# Side-chain replacements in a minibinder for the bacterial ribonuclease P protein component

Target, the bacterial ribonuclease P protein component: MLPKANRLQKEKEFERIFNAGRWGGGAFISLKYAKNEDGGRAKIGFMVGSKVAKSAVKRNAVKRKMREVVRLLNKKGKILGGLDIIFIAKPEILGKTYHEIEEDIKFALHKAKILK

Starting binder: MSEKEYQKEFKKLLKKLRKAKKESPGDPEKIEELKANLADLMLAFAKFMERRREEEEEEKESSQ

Co-folded model of the target and the binder:
Amino acid sequence: MLPKANRLQKEKEFERIFNAGRWGGGAFISLKYAKNEDGGRAKIGFMVGSKVAKSAVKRNAVKRKMREVVRLLNKKGKILGGLDIIFIAKPEILGKTYHEIEEDIKFALHKAKILK
Amino acid sequence: MSEKEYQKEFKKLLKKLRKAKKESPGDPEKIEELKANLADLMLAFAKFMERRREEEEEEKESSQ
Repeated sequence: MLPKANRLQKEKEFERIFNAGRWGGGAFISLKYAKNEDGGRAKIGFMVGSKVAKSAVKRNAVKRKMREVVRLLNKKGKILGGLDIIFIAKPEILGKTYHEIEEDIKFALHKAKILK
Repeated sequence: MSEKEYQKEFKKLLKKLRKAKKESPGDPEKIEELKANLADLMLAFAKFMERRREEEEEEKESSQ
């Protein structure tokens, strides 16, 4: 799991990023990100909708894969601070391996200039 | 829907999620459904913004 200080959890934080954030993404991942209020560690959230899977179990499995990719990147110090990020799965993520998800997340973060 | 309408709907869904967590904390199915609805709205907004960008590029090409 991500460290608690890196978890985006409050509804108001999601709303702020939704309203003011910038869009980014890759082939099967979208992201929305905004400067955080205190310049501190990145707060990161993950969202998987019904268009990806109707089953909550399947949606949570996809969410866990994305979270693990990002957890390892964060542990290695690869994620720029001062930004909060929401990762959103696209339906195209279905059937993708962990490595494919990792590559798409890295691509999306690099393009957004968030990847160190 | 307009950009403001997406923002308004997202706020409405967040209020529902907050209310569900407060009033029905032991109902994980309801909470997961609301989270999925929020994610679906975010993707719909992303597609809306992509479509507007594509329309702008088409107008640019036809005005050459």

All structures and outcomes described here are predicted by computation, and none is an experimental measurement.

## Round 1. Binder positions 7, 10 and 32

With histidine in place of both Gln7 and Phe10, and aspartate in place of Glu32, the binder ranks far worse than the starting design, which remains the running best. In the binder's first helix, Gln7 lies against the target's Phe18 and hydrogen-bonds to the backbone of its Asn19, whereas His7 only grazes Asn19. Phe10 covers the target's Phe14, Glu15 and Phe18, but the more polar His10 keeps only Phe18. In the second helix, the shorter Asp32 loosens its hold on the target's Ala56. Any of these losses could contribute.

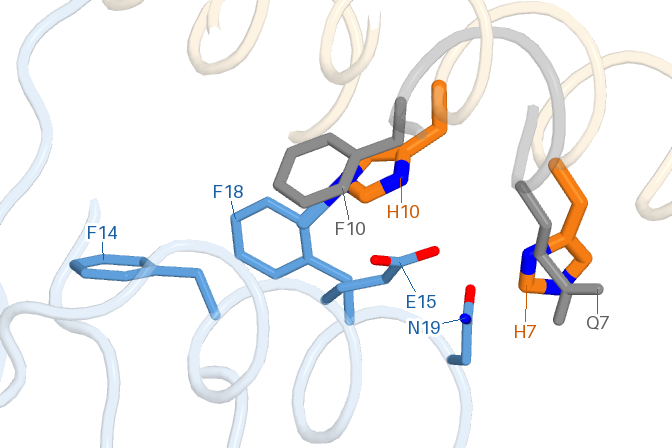
Histidine in place of Phe10 and Gln7 near the target's Phe14, Glu15, Phe18 and Asn19, with old side chains gray, new ones orange and target residues blue. The close-ups each come from a single predicted structure, whose polar contacts are dashed; the discussion ignores those that don't recur across predictions.

## Round 2. Binder positions 10, 42 and 46

Glycine in place of Phe10 and Ala46, with phenylalanine in place of Met42, is predicted to be neutral, and the set is not kept. The glycines give up most of their contact with the target's Phe18 and Trp23, respectively. Phe42, in the second helix, occupies methionine's hydrophobic site among the target's Phe18, Met47, Ile86 and Ile88, exchanging Lys32 for Trp23. New contacts, including the binder's Leu14 against the target's Phe14, may offset the losses.

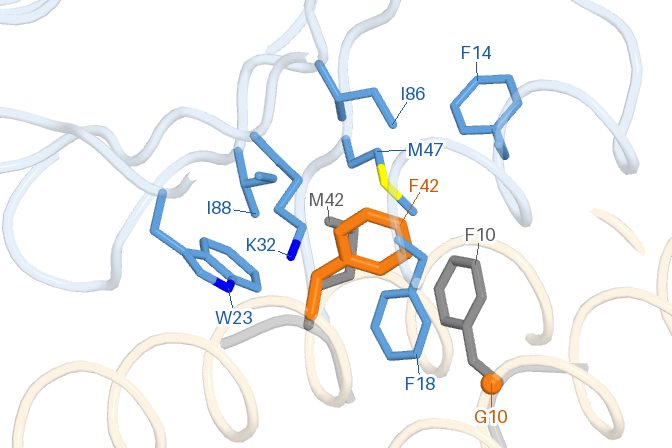
Phenylalanine in place of Met42 and glycine in place of Phe10, with the target's Phe14, Phe18, Trp23 and Met47.

## Round 3. Binder positions 6, 40 and 43

Tryptophan in place of Tyr6, glutamate in place of Asp40 and glutamine in place of Leu43 come out behind in the prediction and are dropped. Trp6 meets the target's Phe18 less closely than tyrosine does. Asp40, in the second helix, hydrogen-bonds to a target loop through the backbone of Ser50 and Lys51 and the side chain of Ser50. The longer Glu40 keeps the backbone bonds and gains a salt bridge to Lys51, but loses the side-chain bond. Polar Gln43 gives up leucine's nonpolar contacts with the target's Ile88 and Pro91.

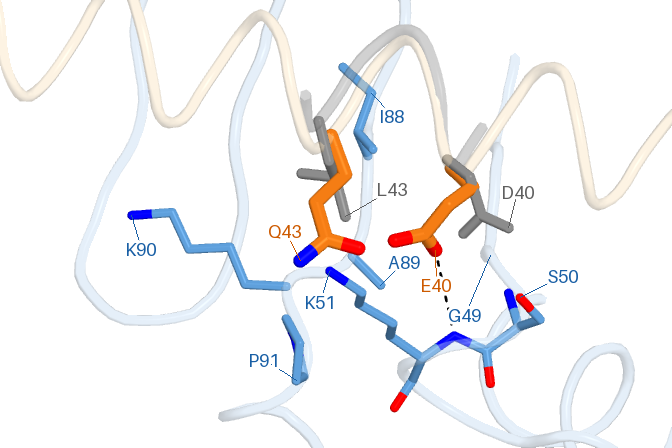
Glutamate in place of Asp40 and glutamine in place of Leu43, with the target's Ser50, Lys51, Ile88, Lys90 and Pro91.

## Round 4. Binder positions 7, 43 and 46

The design with histidine in place of Gln7, tyrosine in place of Leu43 and serine in place of Ala46 ranks better and becomes the running best. Here His7 stays against the target's Phe18 and hydrogen-bonds to its Asn19. Tyr43 leaves the target's Ile88 but offers a broad ring to Lys90 and Pro91. Ser46 preserves alanine's contact with the target's Trp23, and its hydroxyl bonds to Ser30 on a target strand. The credit cannot be divided among these replacements.

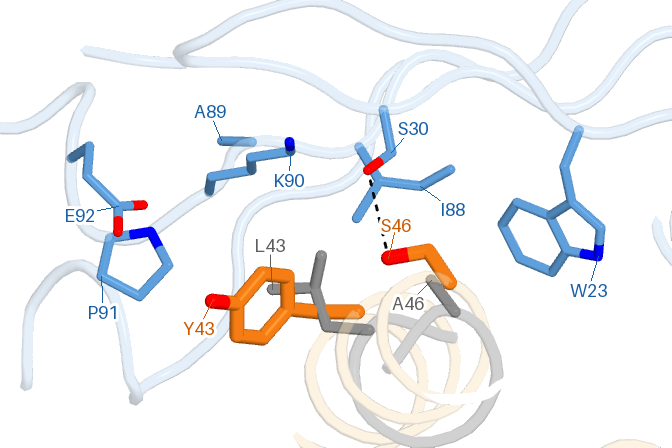
Tyrosine in place of Leu43 and serine in place of Ala46, with the target's Trp23, Ser30, Lys90 and Pro91.

## Round 5. Binder positions 14, 17 and 32

Alanine in place of Leu14, glutamine in place of Leu17 and leucine in place of Glu32 are predicted to impair binding severely, so the running best stands. Leu14 spans the target's Glu11 and Glu15 from the first helix, and alanine is too short to reach them. Gln17 draws closer to Glu11. Leu32 only brushes the target's Ala56 and Arg59, and removes a negative charge that probably suits the arginine.

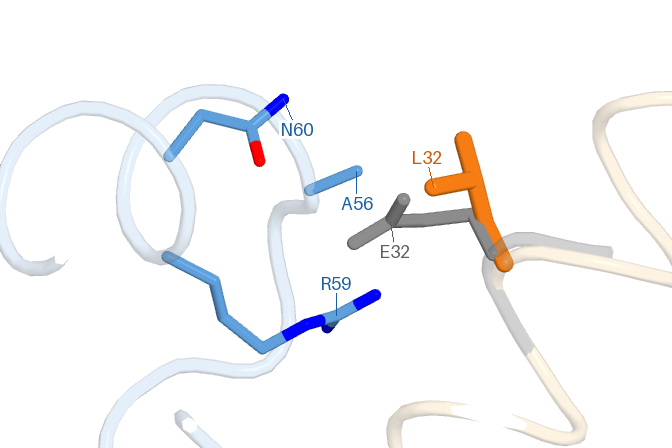
Leucine in place of Glu32, with the target's Ala56, Arg59 and Asn60.

## Round 6. Binder positions 11, 18 and 38

Arginine in place of Lys11, leucine in place of Arg18 and methionine in place of Leu38 are computed to be unfavorable and are discarded. Contact weakens between position 11 and the target's Glu15, and between position 38, in the second helix, and the target's Met47. Leu18 still meets the target's Glu11, but the first helix loses a positive charge beside this acidic patch, a plausible cost.

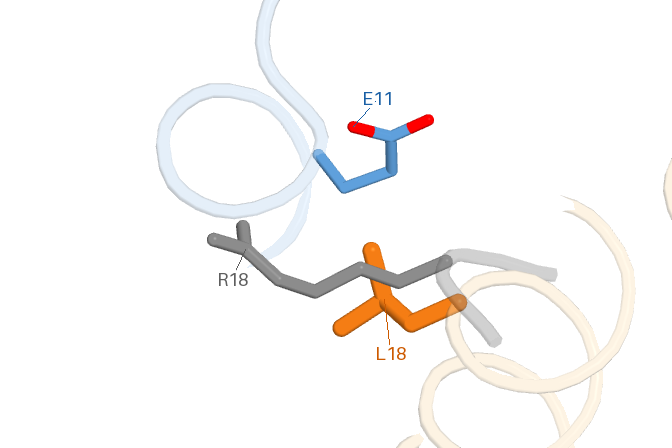
Leucine in place of Arg18, with the target's Glu11.

## Round 7. Binder positions 6, 38 and 42

Phenylalanine in place of Tyr6, isoleucine in place of Leu38 and tryptophan in place of Met42 rank far worse, leaving the running best unchanged. Phe6 and Ile38 behave much like their predecessors. Trp42 retains methionine's partners and adds the target's Lys32, while the binder's Ser46 loses its bond to the target's Ser30. The bulky indole may disturb the fit, although the contacts alone hardly explain so large a decline.

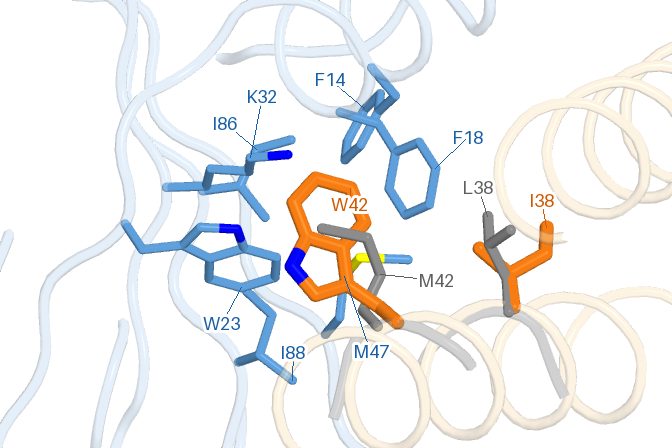
Tryptophan in place of Met42 and isoleucine in place of Leu38, with the target's Phe18, Trp23, Lys32 and Met47.

## Round 8. Binder positions 17, 40 and 43

Histidine in place of Leu17, tryptophan in place of Asp40 and aspartate in place of Tyr43 are predicted to be strongly deleterious and are rejected. The binder cannot be placed reliably, so its new contacts are unknown. Tryptophan cannot reproduce the hydrogen bonds that a carboxylate accepts from the target's Ser50 and Lys51, and aspartate offers little surface to its Pro91. Leu17 has only marginal contact to lose.

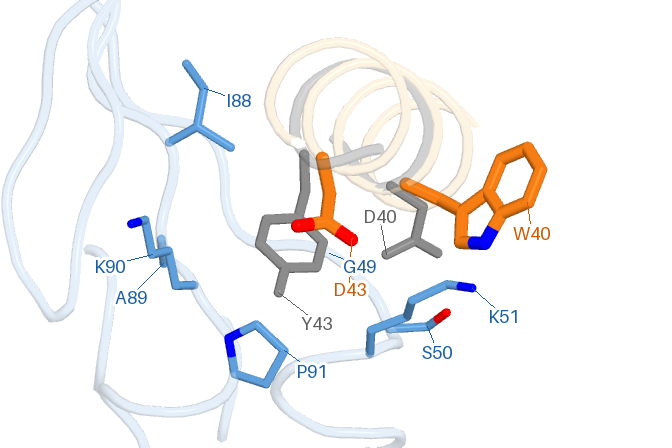
Tryptophan in place of Asp40 and aspartate in place of Tyr43, laid onto the earlier design's pose beside the target's Ser50, Lys51, Lys90 and Pro91.

## Round 9. Binder positions 10, 40 and 50

With tyrosine in place of Phe10, serine in place of Asp40 and glutamine in place of Glu50, the design falls far behind in the prediction and is set aside. Again no trustworthy pose emerges. Tyr10 adds a hydroxyl to a ring that lies by the target's Phe14 and Phe18. The other replacements neutralize the carboxylates that bind the target's Ser50 loop and form a salt bridge to its Lys90, which may leave the second helix poorly anchored.

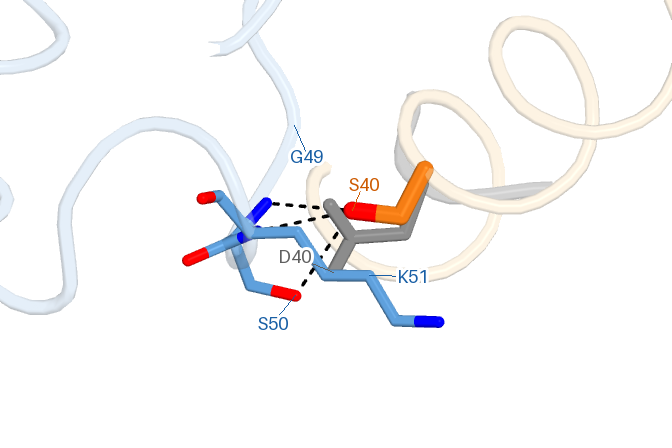
Serine in place of Asp40, with the target's Gly49, Ser50 and Lys51.

## Round 10. Binder positions 10, 39 and 50

Leucine in place of Phe10, tyrosine in place of Ala39 and aspartate in place of Glu50 are computed to be highly unfavorable and are not retained. The binder adopts a different pose. Ala39 fits against the target's Met47 and Val48, whereas Tyr39 reaches its Glu11, Phe14 and Met47, suggesting that the original site has no room for a ring. Leu10 keeps only the target's Glu15, and Asp50 trades the target's Lys90 for Lys32 and Trp23.

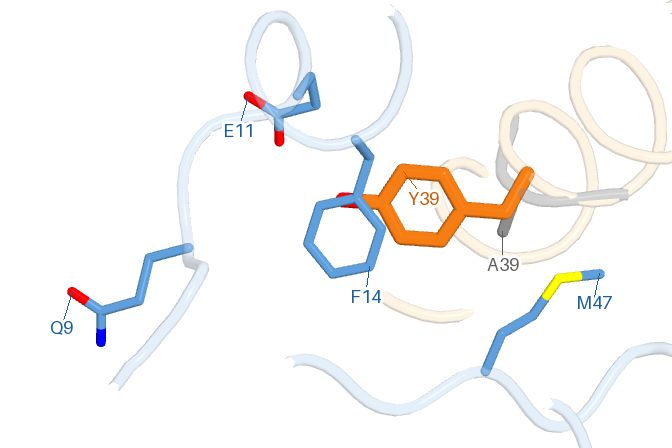
Tyrosine in place of Ala39, with the old binder laid onto the new pose near the target's Glu11, Phe14 and Met47.

## Round 11. Binder positions 14, 32 and 46

The running best holds against methionine in place of Leu14, aspartate in place of Glu32 and glycine in place of Ser46, which together rank far worse. Met14 keeps the target's Glu11 but not Glu15. Gly46 forfeits the bond to the target's Ser30 and most contact with Trp23. As in round 1, Asp32 only skims the target's Ala56 and Arg59, hinting that glutamate's length matters as well as its charge.

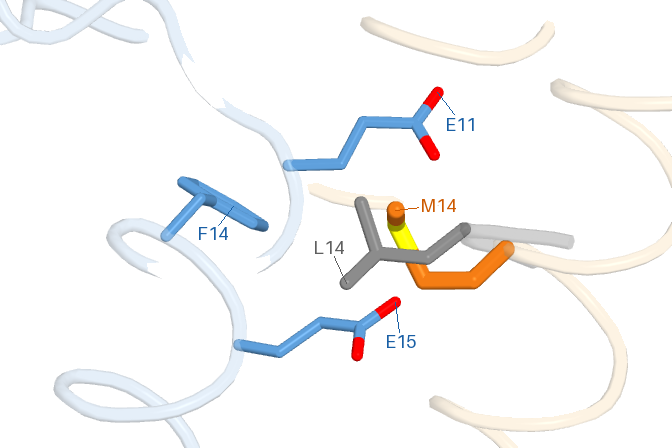
Methionine in place of Leu14, with the target's Glu11, Phe14 and Glu15.

## Round 12. Binder positions 38, 39 and 40

Tyrosine in place of Leu38, tryptophan in place of Ala39 and lysine in place of Asp40 are predicted to impair binding greatly and are abandoned. The modelled position of the binder is too uncertain to interpret. Large rings probably crowd the target's Met47 and Val48, while lysine substitutes a positive charge for a hydrogen-bond acceptor beside the target's Lys51.

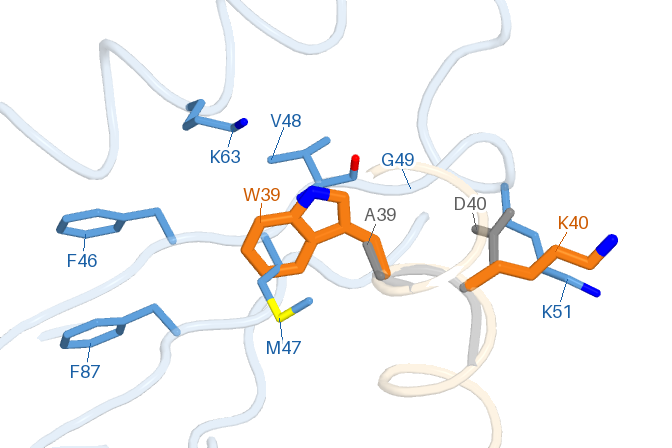
Tryptophan in place of Ala39 and lysine in place of Asp40, laid onto the earlier design's pose beside the target's Met47, Val48, Gly49 and Lys51.

## Round 13. Binder positions 32, 42 and 47

Aspartate in place of Glu32, tryptophan in place of Met42 and glutamate in place of Lys47 come out far behind in the prediction and are not adopted. Asp32 again makes only glancing contact, and position 47 has no stable partner with either charge. Trp42 extends to the target's Ile17 and Lys32, but the binder's His7 loses its hydrogen bond, and its Phe10 and Leu38 lose the target's Phe14 and Met47, respectively. The larger ring may be displacing its neighbors.

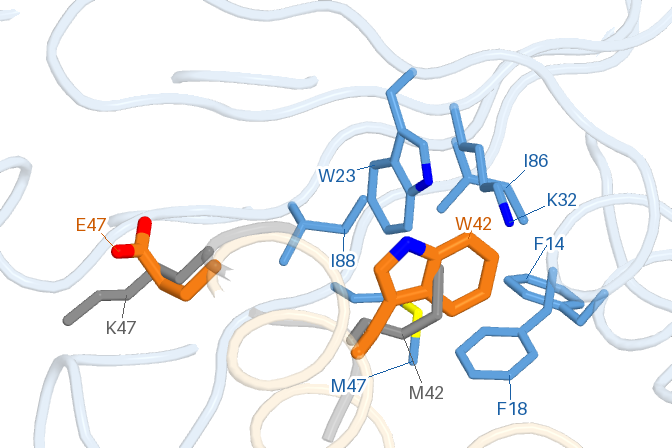
Tryptophan in place of Met42 and glutamate in place of Lys47, with the target's Phe18, Trp23, Lys32 and Met47.

## Round 14. Binder positions 33, 41 and 46

Glutamine in place of Glu33, valine in place of Leu41 and glycine in place of Ser46 rank level with the running best, which is retained. Positions 33 and 41, in the second helix, make little or no contact before or after. Gly46 again loses the bond to the target's Ser30, which therefore appears dispensable, although a new contact between the binder's Tyr43 and the target's Lys51 may compensate.

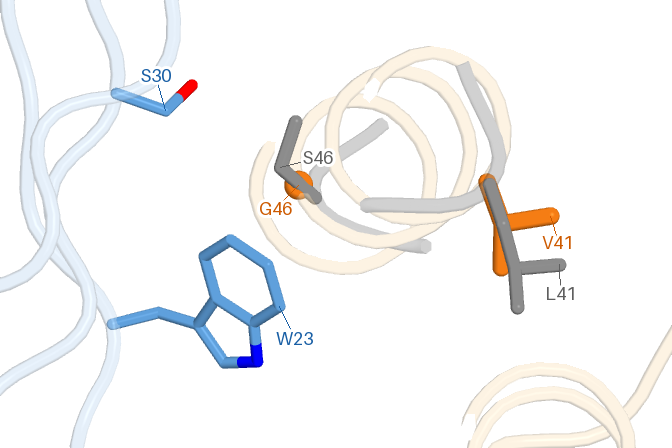
Glycine in place of Ser46 and valine in place of Leu41, with the target's Trp23 and Ser30.

## Round 15. Binder positions 11, 14 and 42

Arginine in place of Lys11, threonine in place of Leu14 and tyrosine in place of Met42 are predicted to be markedly deleterious and go no further. Arg11 preserves contact with the target's Glu15, and Thr14 exchanges leucine's packing for a hydrogen bond to that glutamate. Tyr42 bonds to the backbone of the target's Phe14 and Phe18. Burying hydroxyls costs them their bonds to water, which these new interactions may not repay.

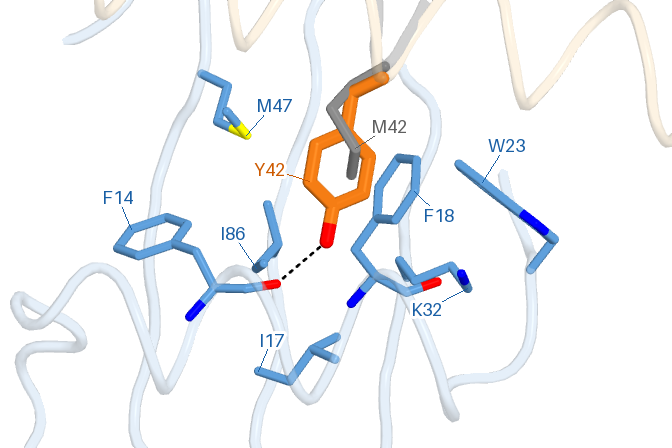
Tyrosine in place of Met42, with the target's Phe14, Phe18, Trp23 and Met47.

## Round 16. Binder positions 36, 42 and 43

Arginine in place of Ala36, isoleucine in place of Met42 and tryptophan in place of Tyr43 rank far worse, and the running best persists. Ala36 lies against the target's Arg59, so arginine brings like charges together, probably at a cost. Branched Ile42 no longer reaches the target's Trp23 or Ile86. Trp43 shifts from the target's Lys90 to Lys51 while keeping Pro91.

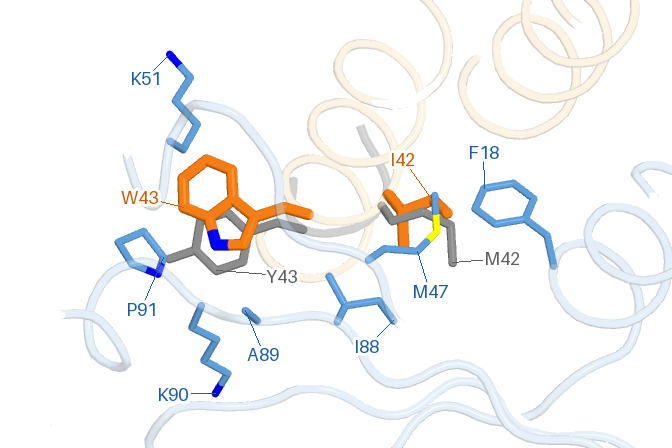
Isoleucine in place of Met42 and tryptophan in place of Tyr43, with the target's Phe18, Met47, Lys51, Ile88 and Pro91.

## Round 17. Binder positions 17, 38 and 46

Lysine in place of Leu17, methionine in place of Leu38 and asparagine in place of Ser46 are computed to be unfavorable and are not carried forward. Each keeps its predecessor's contacts, including the bond from position 46 to the target's Ser30, so local changes do not explain the result. Elsewhere, the binder's His7 loses its bond to the target's Asn19, and the binder's Lys21 loses its salt bridge to the target's Glu11.

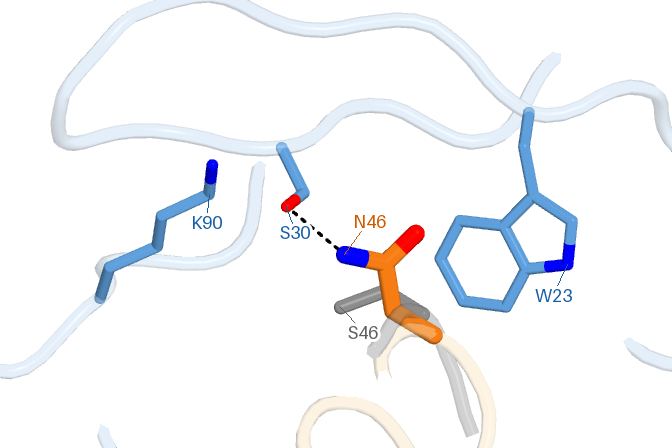
Asparagine in place of Ser46, with the target's Trp23, Ser30 and Lys90.

## Round 18. Binder positions 14, 44 and 57

Methionine in place of Leu14, leucine in place of Ala44 and isoleucine in place of Glu57 are predicted to improve binding and give a new running best. Met14 here spans the target's Glu11 and Glu15, as leucine does. Unlike alanine, Leu44 reaches the target's Lys51, which the binder's Tyr43 now also meets, while position 57 stays clear of the target. Nonpolar cover for the lysine's long chain may outweigh losses such as the hydrogen bond from the binder's His7, but no replacement is tested alone.

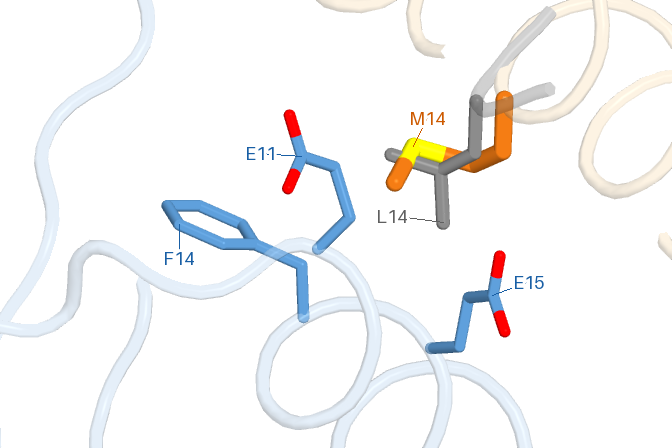
Methionine in place of Leu14, with the target's Glu11, Phe14 and Glu15.

## The final design and what the predictions favor

The best design overall combines the binder's His7, Tyr43 and Ser46 from round 4 with Met14, Leu44 and Ile57 from round 18. It ranks better than the start, and its interface is predicted with confidence.

Final binder: MSEKEYHKEFKKLMKKLRKAKKESPGDPEKIEELKANLADLMYLFSKFMERRREEEIEEKESSQ

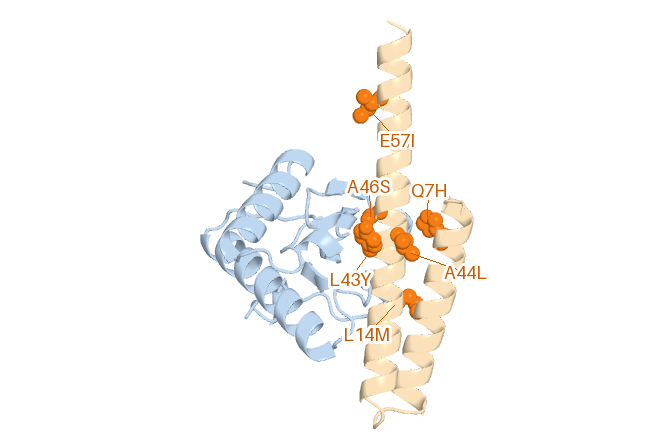
The final complex, with the target pale blue, the binder pale orange and side chains that differ from the start as orange spheres.

Because replacements always come in groups, preferences at single positions are inferences. In the binder's second helix, the predictions favor aspartate at 40 to hydrogen-bond with the target's Ser50 and Lys51, and glutamate at 32 beside its Ala56 and Arg59. Every variant altering either position falls behind. Alanine suits 36 and 39, where the helix approaches the target closely. Position 42 favors methionine, with phenylalanine apparently tolerated, among the target's Phe18, Trp23, Met47 and Ile88. Tyr43 and Leu44 cover the target's Lys51, with Tyr43 also meeting its Lys90 and Pro91, and the binder's Glu50 pairs with that Lys90. A small residue suffices at 46.

In the first helix, the predictions favor leucine or methionine at 14, with positive charges at 18 and 21 facing the target's Glu11 and Glu15. The binder's Phe10 covers the target's Phe18, though glycine is tolerated there in one combination.

The predictions disfavor large rings at binder position 39, tryptophan, tyrosine or isoleucine at 42, short side chains at 14, and positive charge facing the target's Arg59 or Lys51.